# A tryptophan in a loop: fitting a minibinder to a DUF192 domain

The most distinctive residue at this site is a tryptophan, sitting in a loop of a DUF192 domain-containing protein from a Planctomycetota bacterium. Our 79-residue minibinder starts with its N-terminal region gathered around that ring. Every structure and outcome here is a model's prediction, and none comes from an experiment.

The target: MRRSYRVVLVALMTGWNLMQAGCGPTAPNPLDELGTVDLTIKDRAFRLWIADDYQERLRGLMFVTAEQMAPLPDGTERGMIFVFDHEQQMSFWMKNTIIPLDIAYLDSDGVVLSMYTMIPLDTRVDQYPSREPARFAIEVNAQVFSDIGLNEGDRIEIPSSLLKP

The starting binder: PPFPFNLDKLSPEERKRFRKEGKLPEEEDEDLPEPPEGFSFKDYYKENEEDYRKIFKKKNLFESDEAIKEYFEERMKLN

This is the structural model for those sequences.
């Protein structure tokens, strides 16, 4: 039947999804100003906002809501990849971050160095250290990394666009 | 997000102040997002308490149910 061609749910990624995913005039975190990158981890698709300068990384996912972090209609996971120009020891905190998150720290080769589930609004600065020098960090909804079976030592293929210093 | 300072490089007084007050040495808070207009920590955490509690238990993030209860009580006081 020809009608089934017309029920493809592509249109929901149009202006309405952009307006909901985009920050409104009063939104505290302008996620819609960020680029994104698509990548696959294990067998799951991710579309991650890119934080690749100091201010973008400093803001992170502060005040991002569970609705903004909800998977896309096709199941693609949302999150943020933090990009640094070199490996460095670091620690994340959950200041102004109101949703629970999983984090994975990666070296320059995309190898998972350490992983944590982080408590919303946990402003302690010593709870989530990279443990080894990391060049990338990926934040996603809590439980996502364990649900897909990601472990320390696994390698995530980092898109080449993120590998330039 | 990444914590922007190395605590070992703060002076002893700055480190003590940060641990006591949660303030950065140069008030870097001005560079951070503000809460959305009309946002209430109390209302947000009250609405999300059940879902967050399930995650906290499944991931064993707290020592006890009492610690989880204290967490929610303290977060609901932020406004």
């Amino acid at each position: 039947m020809r009608r089934s061609y017309r029920v493809v749910l592509v249109a929901l990624m149009t202006g309405w999804n952009l307006m909901q995913a985009g920050c409104g005039p009063t939104a505290p975190n302008p996620l819609d100003e960020l680029g994104t990158v698509d990548l696959t981890i294990k067998d799951r698709a991710f579309r991650l906002w890119i934080a690749d300068d100091y201010q973008e990384r400093l803001r992170g996912l502060m005040f991002v809501t569970a609705e903004q972090m909800a998977p896309l209609p096709d199941g693609t996971e949302r999150g943020m990849i933090f990009v640094f120009d070199h490996e460095q020891q670091m620690s994340f905190w959950m200041k102004n971050t109101i949703i629970p998150l999983d984090i994975a720290y990666l070296d320059s080769d995309g190898v998972v160095l350490s992983m944590y589930t982080m408590i919303p609004l946990d402003t302690r600065v010593d709870q989530y250290p990279s443990r080894e020098p990391a060049r990338f960090a990926i934040e996603v909804n809590a439980q996502v990394f364990s649900d897909i079976g990601l472990n320390e030592g696994d390698r995530i293929e980092i898109p080449s666009s993120l590998l330039k210093p | 997000p990444p914590f922007p300072f190395n605590l070992d490089k703060l002076s002893p007084e700055e480190r003590k102040r940060f641990r006591k007050e949660g303030k950065l040495p140069e008030e870097e808070d001005e560079d951070l997002p503000e809460p959305p207009e009309g946002f209430s920590f109390k209302d947000y955490y009250k609405e999300n308490e059940e879902d967050y509690r399930k995650i906290f238990k499944k991931k064993n993030l707290f020592e006890s149910d009492e610690a989880i209860k204290e967490y929610f009580e303290e977060r609901m006081k932020l406004n």

That tryptophan is the target's W93. From there, a binder loop crosses the target's L58, M62 and F63, and two later helices cover a largely hydrophobic stretch that includes its I98, P100, I119 and L121.

At each step we mutate the binder and compare it with the reference, our best design so far.

## 1. Positions 39 and 58

We begin with F to W at position 39 and K to F at position 58. F39, in a loop, rests on the target's F63 and I98, while K58, in helix 3, only grazes the target's Q143 and D147.

The pair is expected to hurt badly, so we discard it. The tryptophan keeps both partners and the new phenylalanine meets Q143, but the binder shifts. Extra bulk may be responsible, though we cannot say at which position.

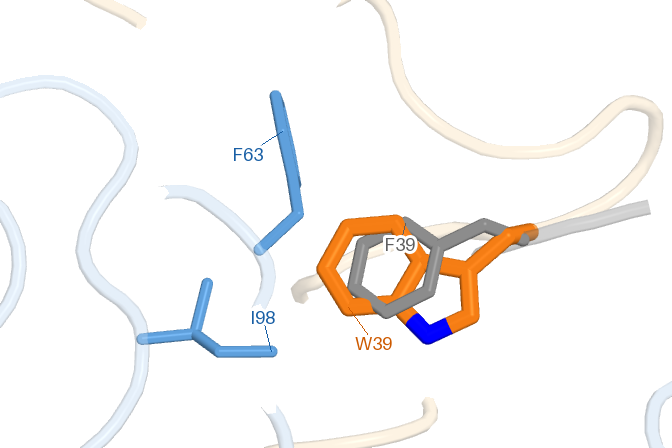
F to W at position 39 beside target F63 and I98, with the old binder overlaid on the new pose, the old side chain gray, the new one orange and target residues blue. The close-ups each come from a single predicted structure, whose polar contacts are dashed; the text follows the consensus of the predictions, so the two can differ.

## 2. Position 29

Next comes D to E at position 29, in helix 2, where the aspartate hardly reaches the target's K95.

This is expected to help, and E29 enters the reference. The glutamate forms a salt bridge with K95, probably because its extra methylene carries the charge far enough. Its binder neighbor E28 also engages the target's Y54 and L58.

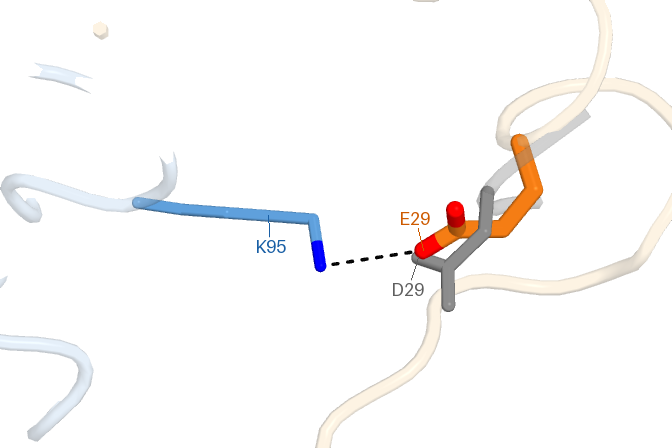
D to E at position 29, with target K95.

## 3. Positions 7 and 28

Now take L to D at position 7 and E to A at position 28. L7, in a loop, brushes the target's V125. E28, in helix 2, hydrogen-bonds to the target's Y54 and lies against both Y54 and L58.

Together they are expected to hurt, and neither stays. Aspartate finds no lasting partner, while alanine is too short for much contact and has no side-chain hydrogen bond to offer. Either loss could matter.

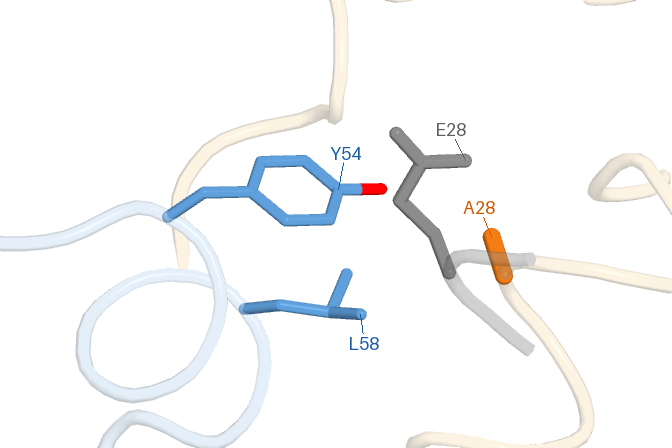
E to A at position 28, overlaid on the new pose, with target Y54 and L58.

## 4. Position 1

At the N-terminus, we try P to I at position 1. The proline touches the target's M62 and W93 and makes a backbone-to-backbone hydrogen bond with W93.

We expect this one to hurt, so proline remains. Isoleucine keeps those contacts and adds the target's L58 and G60, but binder E28 slips off L58. Perhaps a branched side chain crowds this corner.

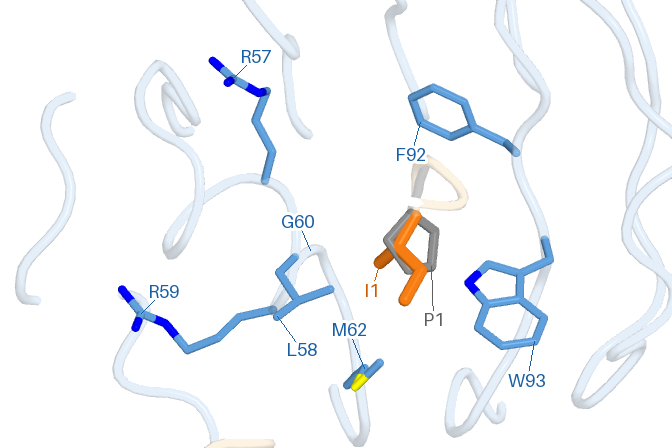
P to I at position 1, among target residues including L58, G60, M62 and W93.

## 5. Position 24

Consider L to R at position 24, a loop leucine that leans on the target's W93.

The swap is expected to hurt and is dropped. Arginine leaves W93 and merely skims the target's Y54, and the backbone of binder G22 loses its hydrogen bond to target K95. Leucine's compact, nonpolar shape probably fits the ring better.

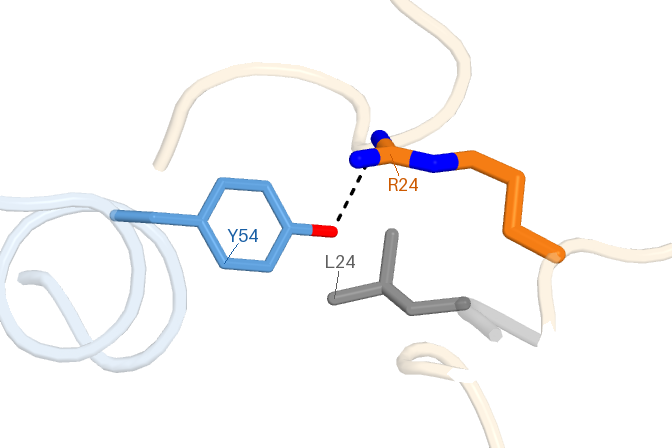
L to R at position 24, overlaid on the new pose, with target Y54.

## 6. Positions 18, 29 and 78

Here we combine F to Y at position 18, E to L at position 29 and L to I at position 78. F18, in helix 1, contacts the target's W93 and V125. E29 holds the salt bridge, and L78, in a loop, scarcely meets the target's L121.

The reference stands, because the trio is expected to hurt. Tyrosine keeps V125 but not W93, leucine cannot pair with K95, and position 78 stays peripheral. The first two changes are the likelier causes.

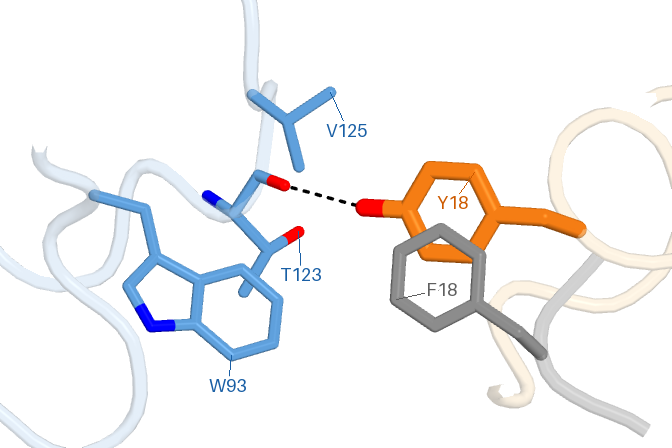
F to Y at position 18, with target W93, T123 and V125.

## 7. Position 32

What about L to I at position 32? This loop leucine nestles among the target's L58, M62 and K95.

Even this is expected to hurt, and we keep leucine. Isoleucine has the same partners, but binder residues E28, P33 and E34 each lose a contact. Branching nearer the backbone may disturb the loop's path.

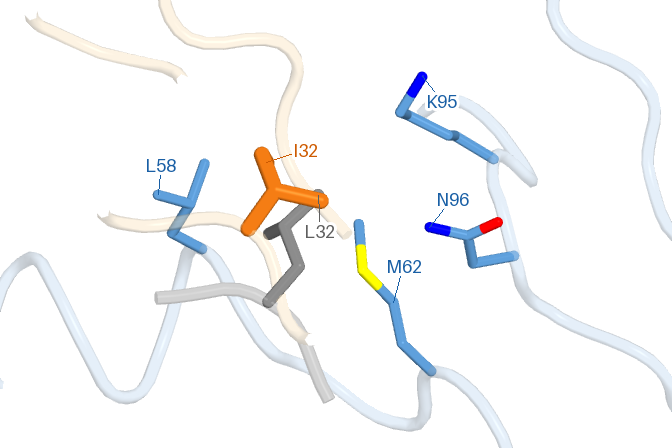
L to I at position 32, with target L58, M62, K95 and N96.

## 8. Position 39

We turn to F to R at position 39. In the current reference, the phenylalanine sits against the target's I98.

Arginine is expected to hurt severely and is rejected. It makes no stable contact, and the binder adopts a different pose. That suggests the phenylalanine is a hydrophobic anchor, a job poorly suited to a flexible, charged side chain.

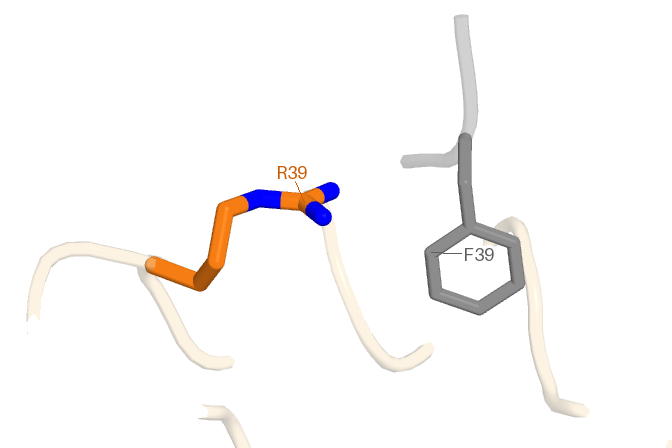
F to R at position 39, overlaid on the new pose, with no target residue near enough to draw.

## 9. Positions 62 and 71

This step pairs F to Y at position 62 with Y to F at position 71. Both residues, one in a loop and one in helix 4, lie on the target's I119. Y71 also hydrogen-bonds to the backbone of target P120.

The combination is expected to hurt, so we set it aside. Both rings stay on I119, and F71 meets the target's D122, but the hydrogen bond goes and binder Y45 leaves target L121. We cannot separate the effect of adding one hydroxyl from that of removing the other.

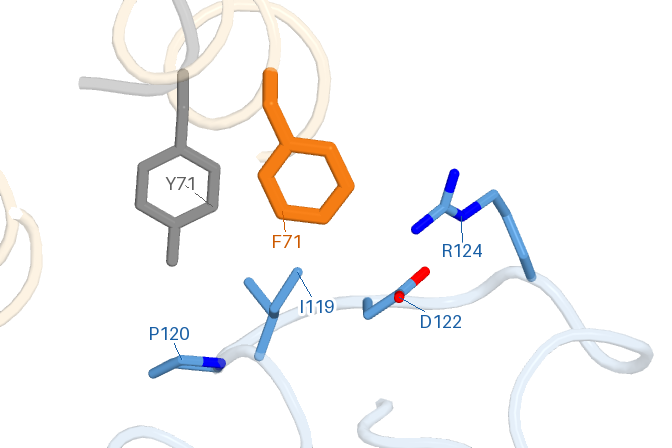
Y to F at position 71, with target I119, P120, D122 and R124.

## 10. Positions 29 and 35

Take E to R at position 29 with P to M at position 35. E29 pairs with the target's K95, and P35, in a loop, rests on the target's F63.

These are expected to hurt a great deal, and both go. Methionine still reaches F63, but arginine holds no contact. Positive charge near the target's lysine is a plausible cause, and losing proline may also loosen the loop.

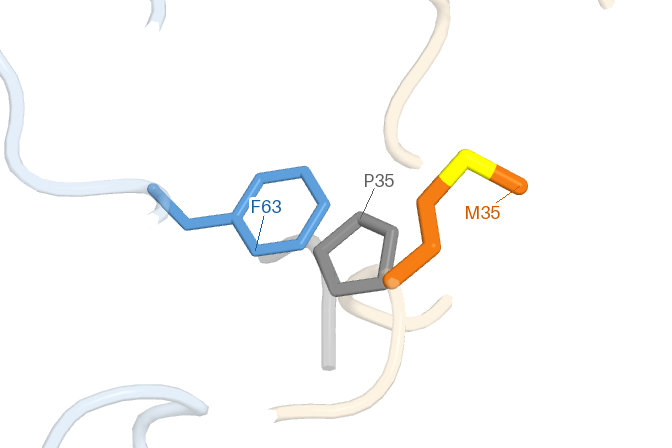
P to M at position 35, with target F63.

## 11. Positions 1, 18 and 71

Now we make P to G at position 1, F to I at position 18 and Y to F at position 71. On the target, P1 engages M62 and W93, F18 covers W93 and V125, and Y71 touches I119 and bonds to the P120 backbone.

The set is expected to help, and all three join the reference. Glycine keeps the backbone bond to W93 and adds one to the target's E139, perhaps because it is small and flexible. I18 stays on W93, and F71 lies across I119 and P120. No single mutation gets the credit, but the hydroxyl at 71 appears dispensable here.

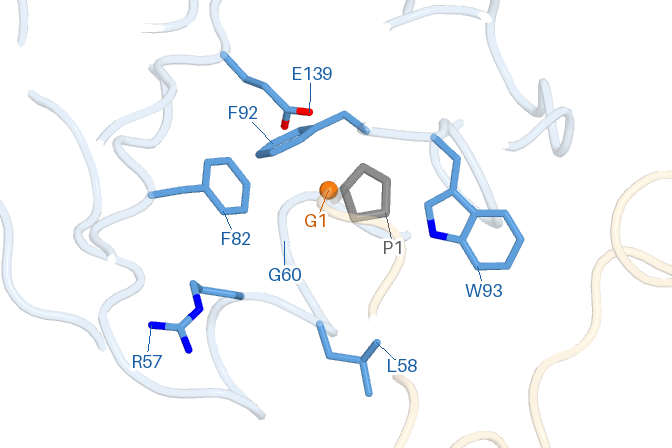
P to G at position 1, among target residues including F92, W93 and E139.

## 12. Positions 31 and 75

Next are D to L at position 31 and R to K at position 75. D31, in helix 2, sits at the fringe of the target's Q55 and R59. R75, in helix 4, lies along the target's L121.

We adopt both, since together they are expected to help. Leucine settles against the target's Q55 and L58, while lysine keeps L121. The new nonpolar contact is a likely explanation, although it is not tested alone.

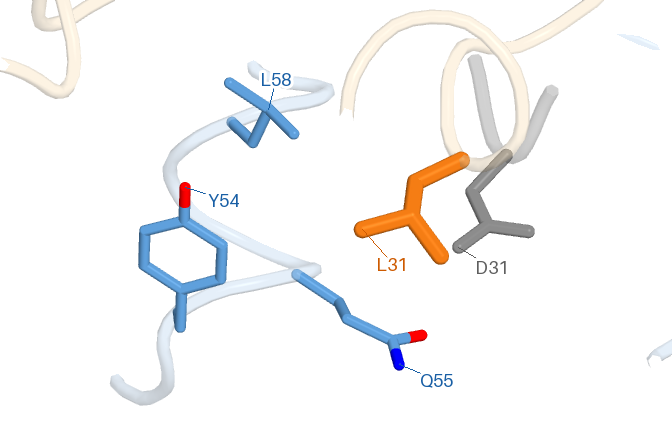
D to L at position 31, with target Y54, Q55 and L58.

## 13. Positions 19, 36 and 55

We try R to V at position 19, P to M at position 36 and I to Y at position 55. R19, in helix 1, grazes the target's T123 and R124. P36, in a loop, meets the target's P28 and F63, and I55, in helix 3, meets its P100 and Q143.

This group is expected to hurt heavily and is not kept. Valine has no regular partner, methionine loses F63, and tyrosine spreads over the target's P100, T117 and A142. Binder F41 also leaves F63, so disruption of that patch may contribute.

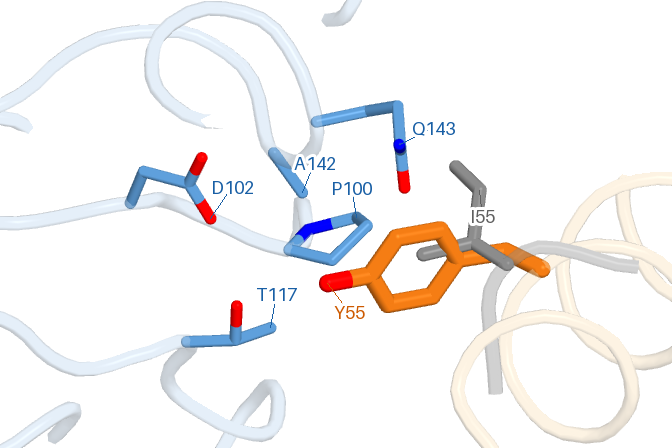
I to Y at position 55, among target residues including P100, T117 and A142.

## 14. Position 71

Consider F to L at position 71, where the helix 4 ring spans the target's I119 and P120.

On its own, this is expected to hurt sharply, so phenylalanine stays. Leucine reaches only I119, and farther away, binder Y44 and Y45 lose hydrogen bonds to the target backbone. An aromatic ring's breadth seems to help seat this whole region.

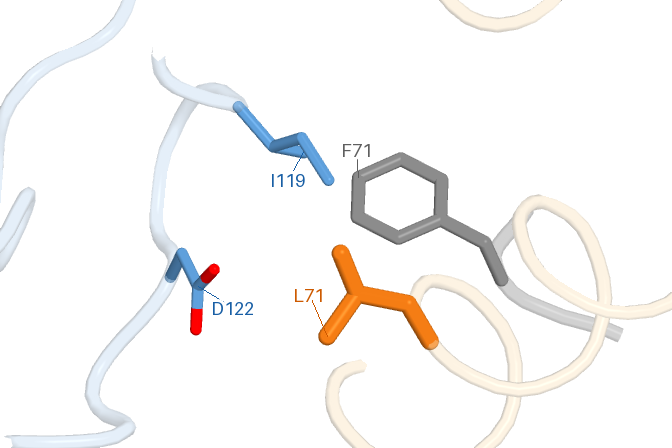
F to L at position 71, overlaid on the new pose, with target I119 and D122.

## 15. Positions 32 and 55

Here are L to G at position 32 and I to L at position 55. L32 contacts the target's L58, M62 and K95, and I55 its P100 and Q143.

The prediction is that they hurt, leaving the reference unchanged. L55 keeps both partners and adds the target's A142, but glycine retains only a faint touch on M62. With binder E28 and L31 also losing contacts, the missing side chain at 32 is the stronger suspect.

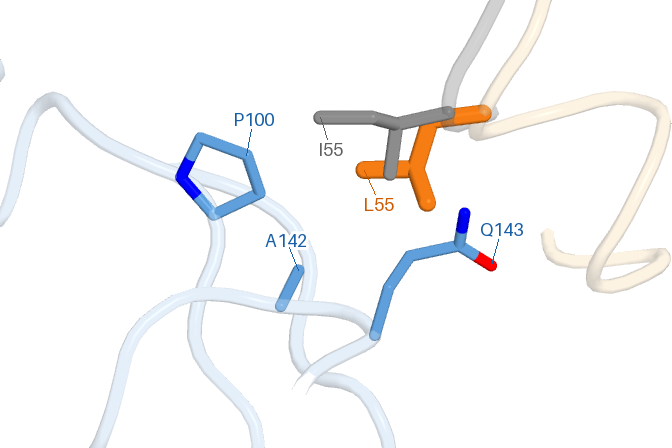
I to L at position 55, with target P100, A142 and Q143.

## 16. Positions 32 and 61

We pair L to I at position 32 with L to Q at position 61. L32 sits among the target's L58, M62 and K95, and L61, also in a loop, covers its T117 and I119.

They are expected to hurt, and we retain both leucines. Isoleucine loses L58, and polar glutamine largely withdraws from its partners. Since the isoleucine is unfavorable alone in step 7, glutamine's share is uncertain.

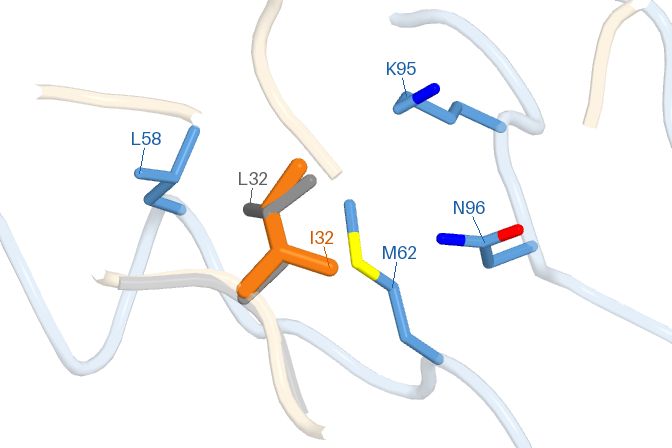
L to I at position 32, beside target L58, M62, K95 and N96.

## 17. Positions 24 and 55

Now take L to F at position 24 and I to R at position 55. L24 rests on the target's W93, and I55 on its P100 and Q143.

The pair is expected to hurt considerably, and we leave it behind. Phenylalanine keeps W93 and adds the target's L58 and K95. Arginine abandons its site, and binder Y52 also loses P100. Charge on that nonpolar patch may be the problem, though crowding at 24 remains possible.

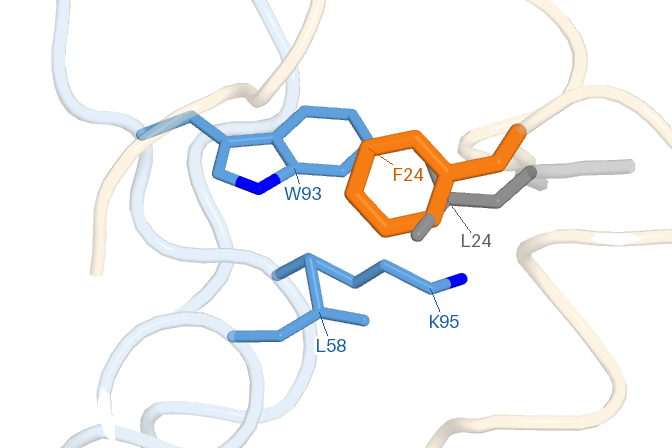
L to F at position 24, with target L58, W93 and K95.

## What this target wants

The best design comes from step 12 and carries G1, I18, E29, L31, F71 and K75. It is predicted to be far better than the start, with a confidently modelled interface.

Its sequence: GPFPFNLDKLSPEERKRIRKEGKLPEEEEELLPEPPEGFSFKDYYKENEEDYRKIFKKKNLFESDEAIKEFFEEKMKLN

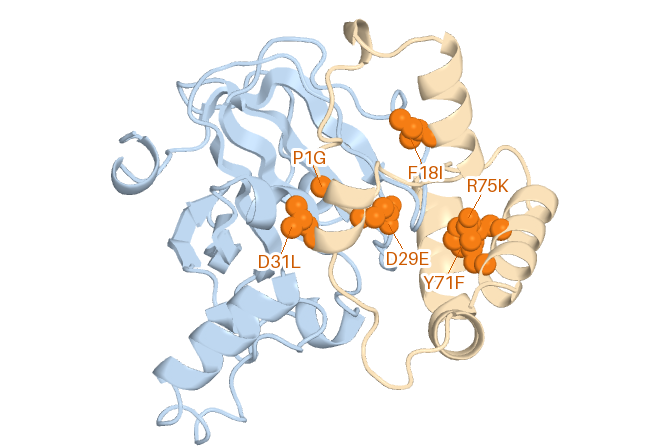
The final complex, with the target pale blue, the binder pale orange and the changed side chains as orange spheres.

Around the target's W93, the predictions favor backbone hydrogen bonds from binder positions 1 and 3, with nonpolar support from F3, I18 and L24. Glycine is accepted at 1, where isoleucine is disfavored.

By the target's K95, they favor a long acidic side chain at binder position 29. Nearby, the best design places E28 against target Y54, and leucines 31 and 32 against target L58. Position 32 prefers leucine even to its isomer.

Across the target's F63, I98, P100 and I119, they favor a hydrophobic face, notably phenylalanine at binder position 39 and an aromatic ring at 71. Prolines 35 and 36, I55 and L61 look worth keeping, although that evidence comes only from combined mutations.

Finally, the predictions argue against arginine at 24 or 39, and probably at 29 or 55, and against shrinking the ring at 71 to leucine. Extra contacts alone are a poor guide, because a side chain can gain partners while its neighbors lose theirs.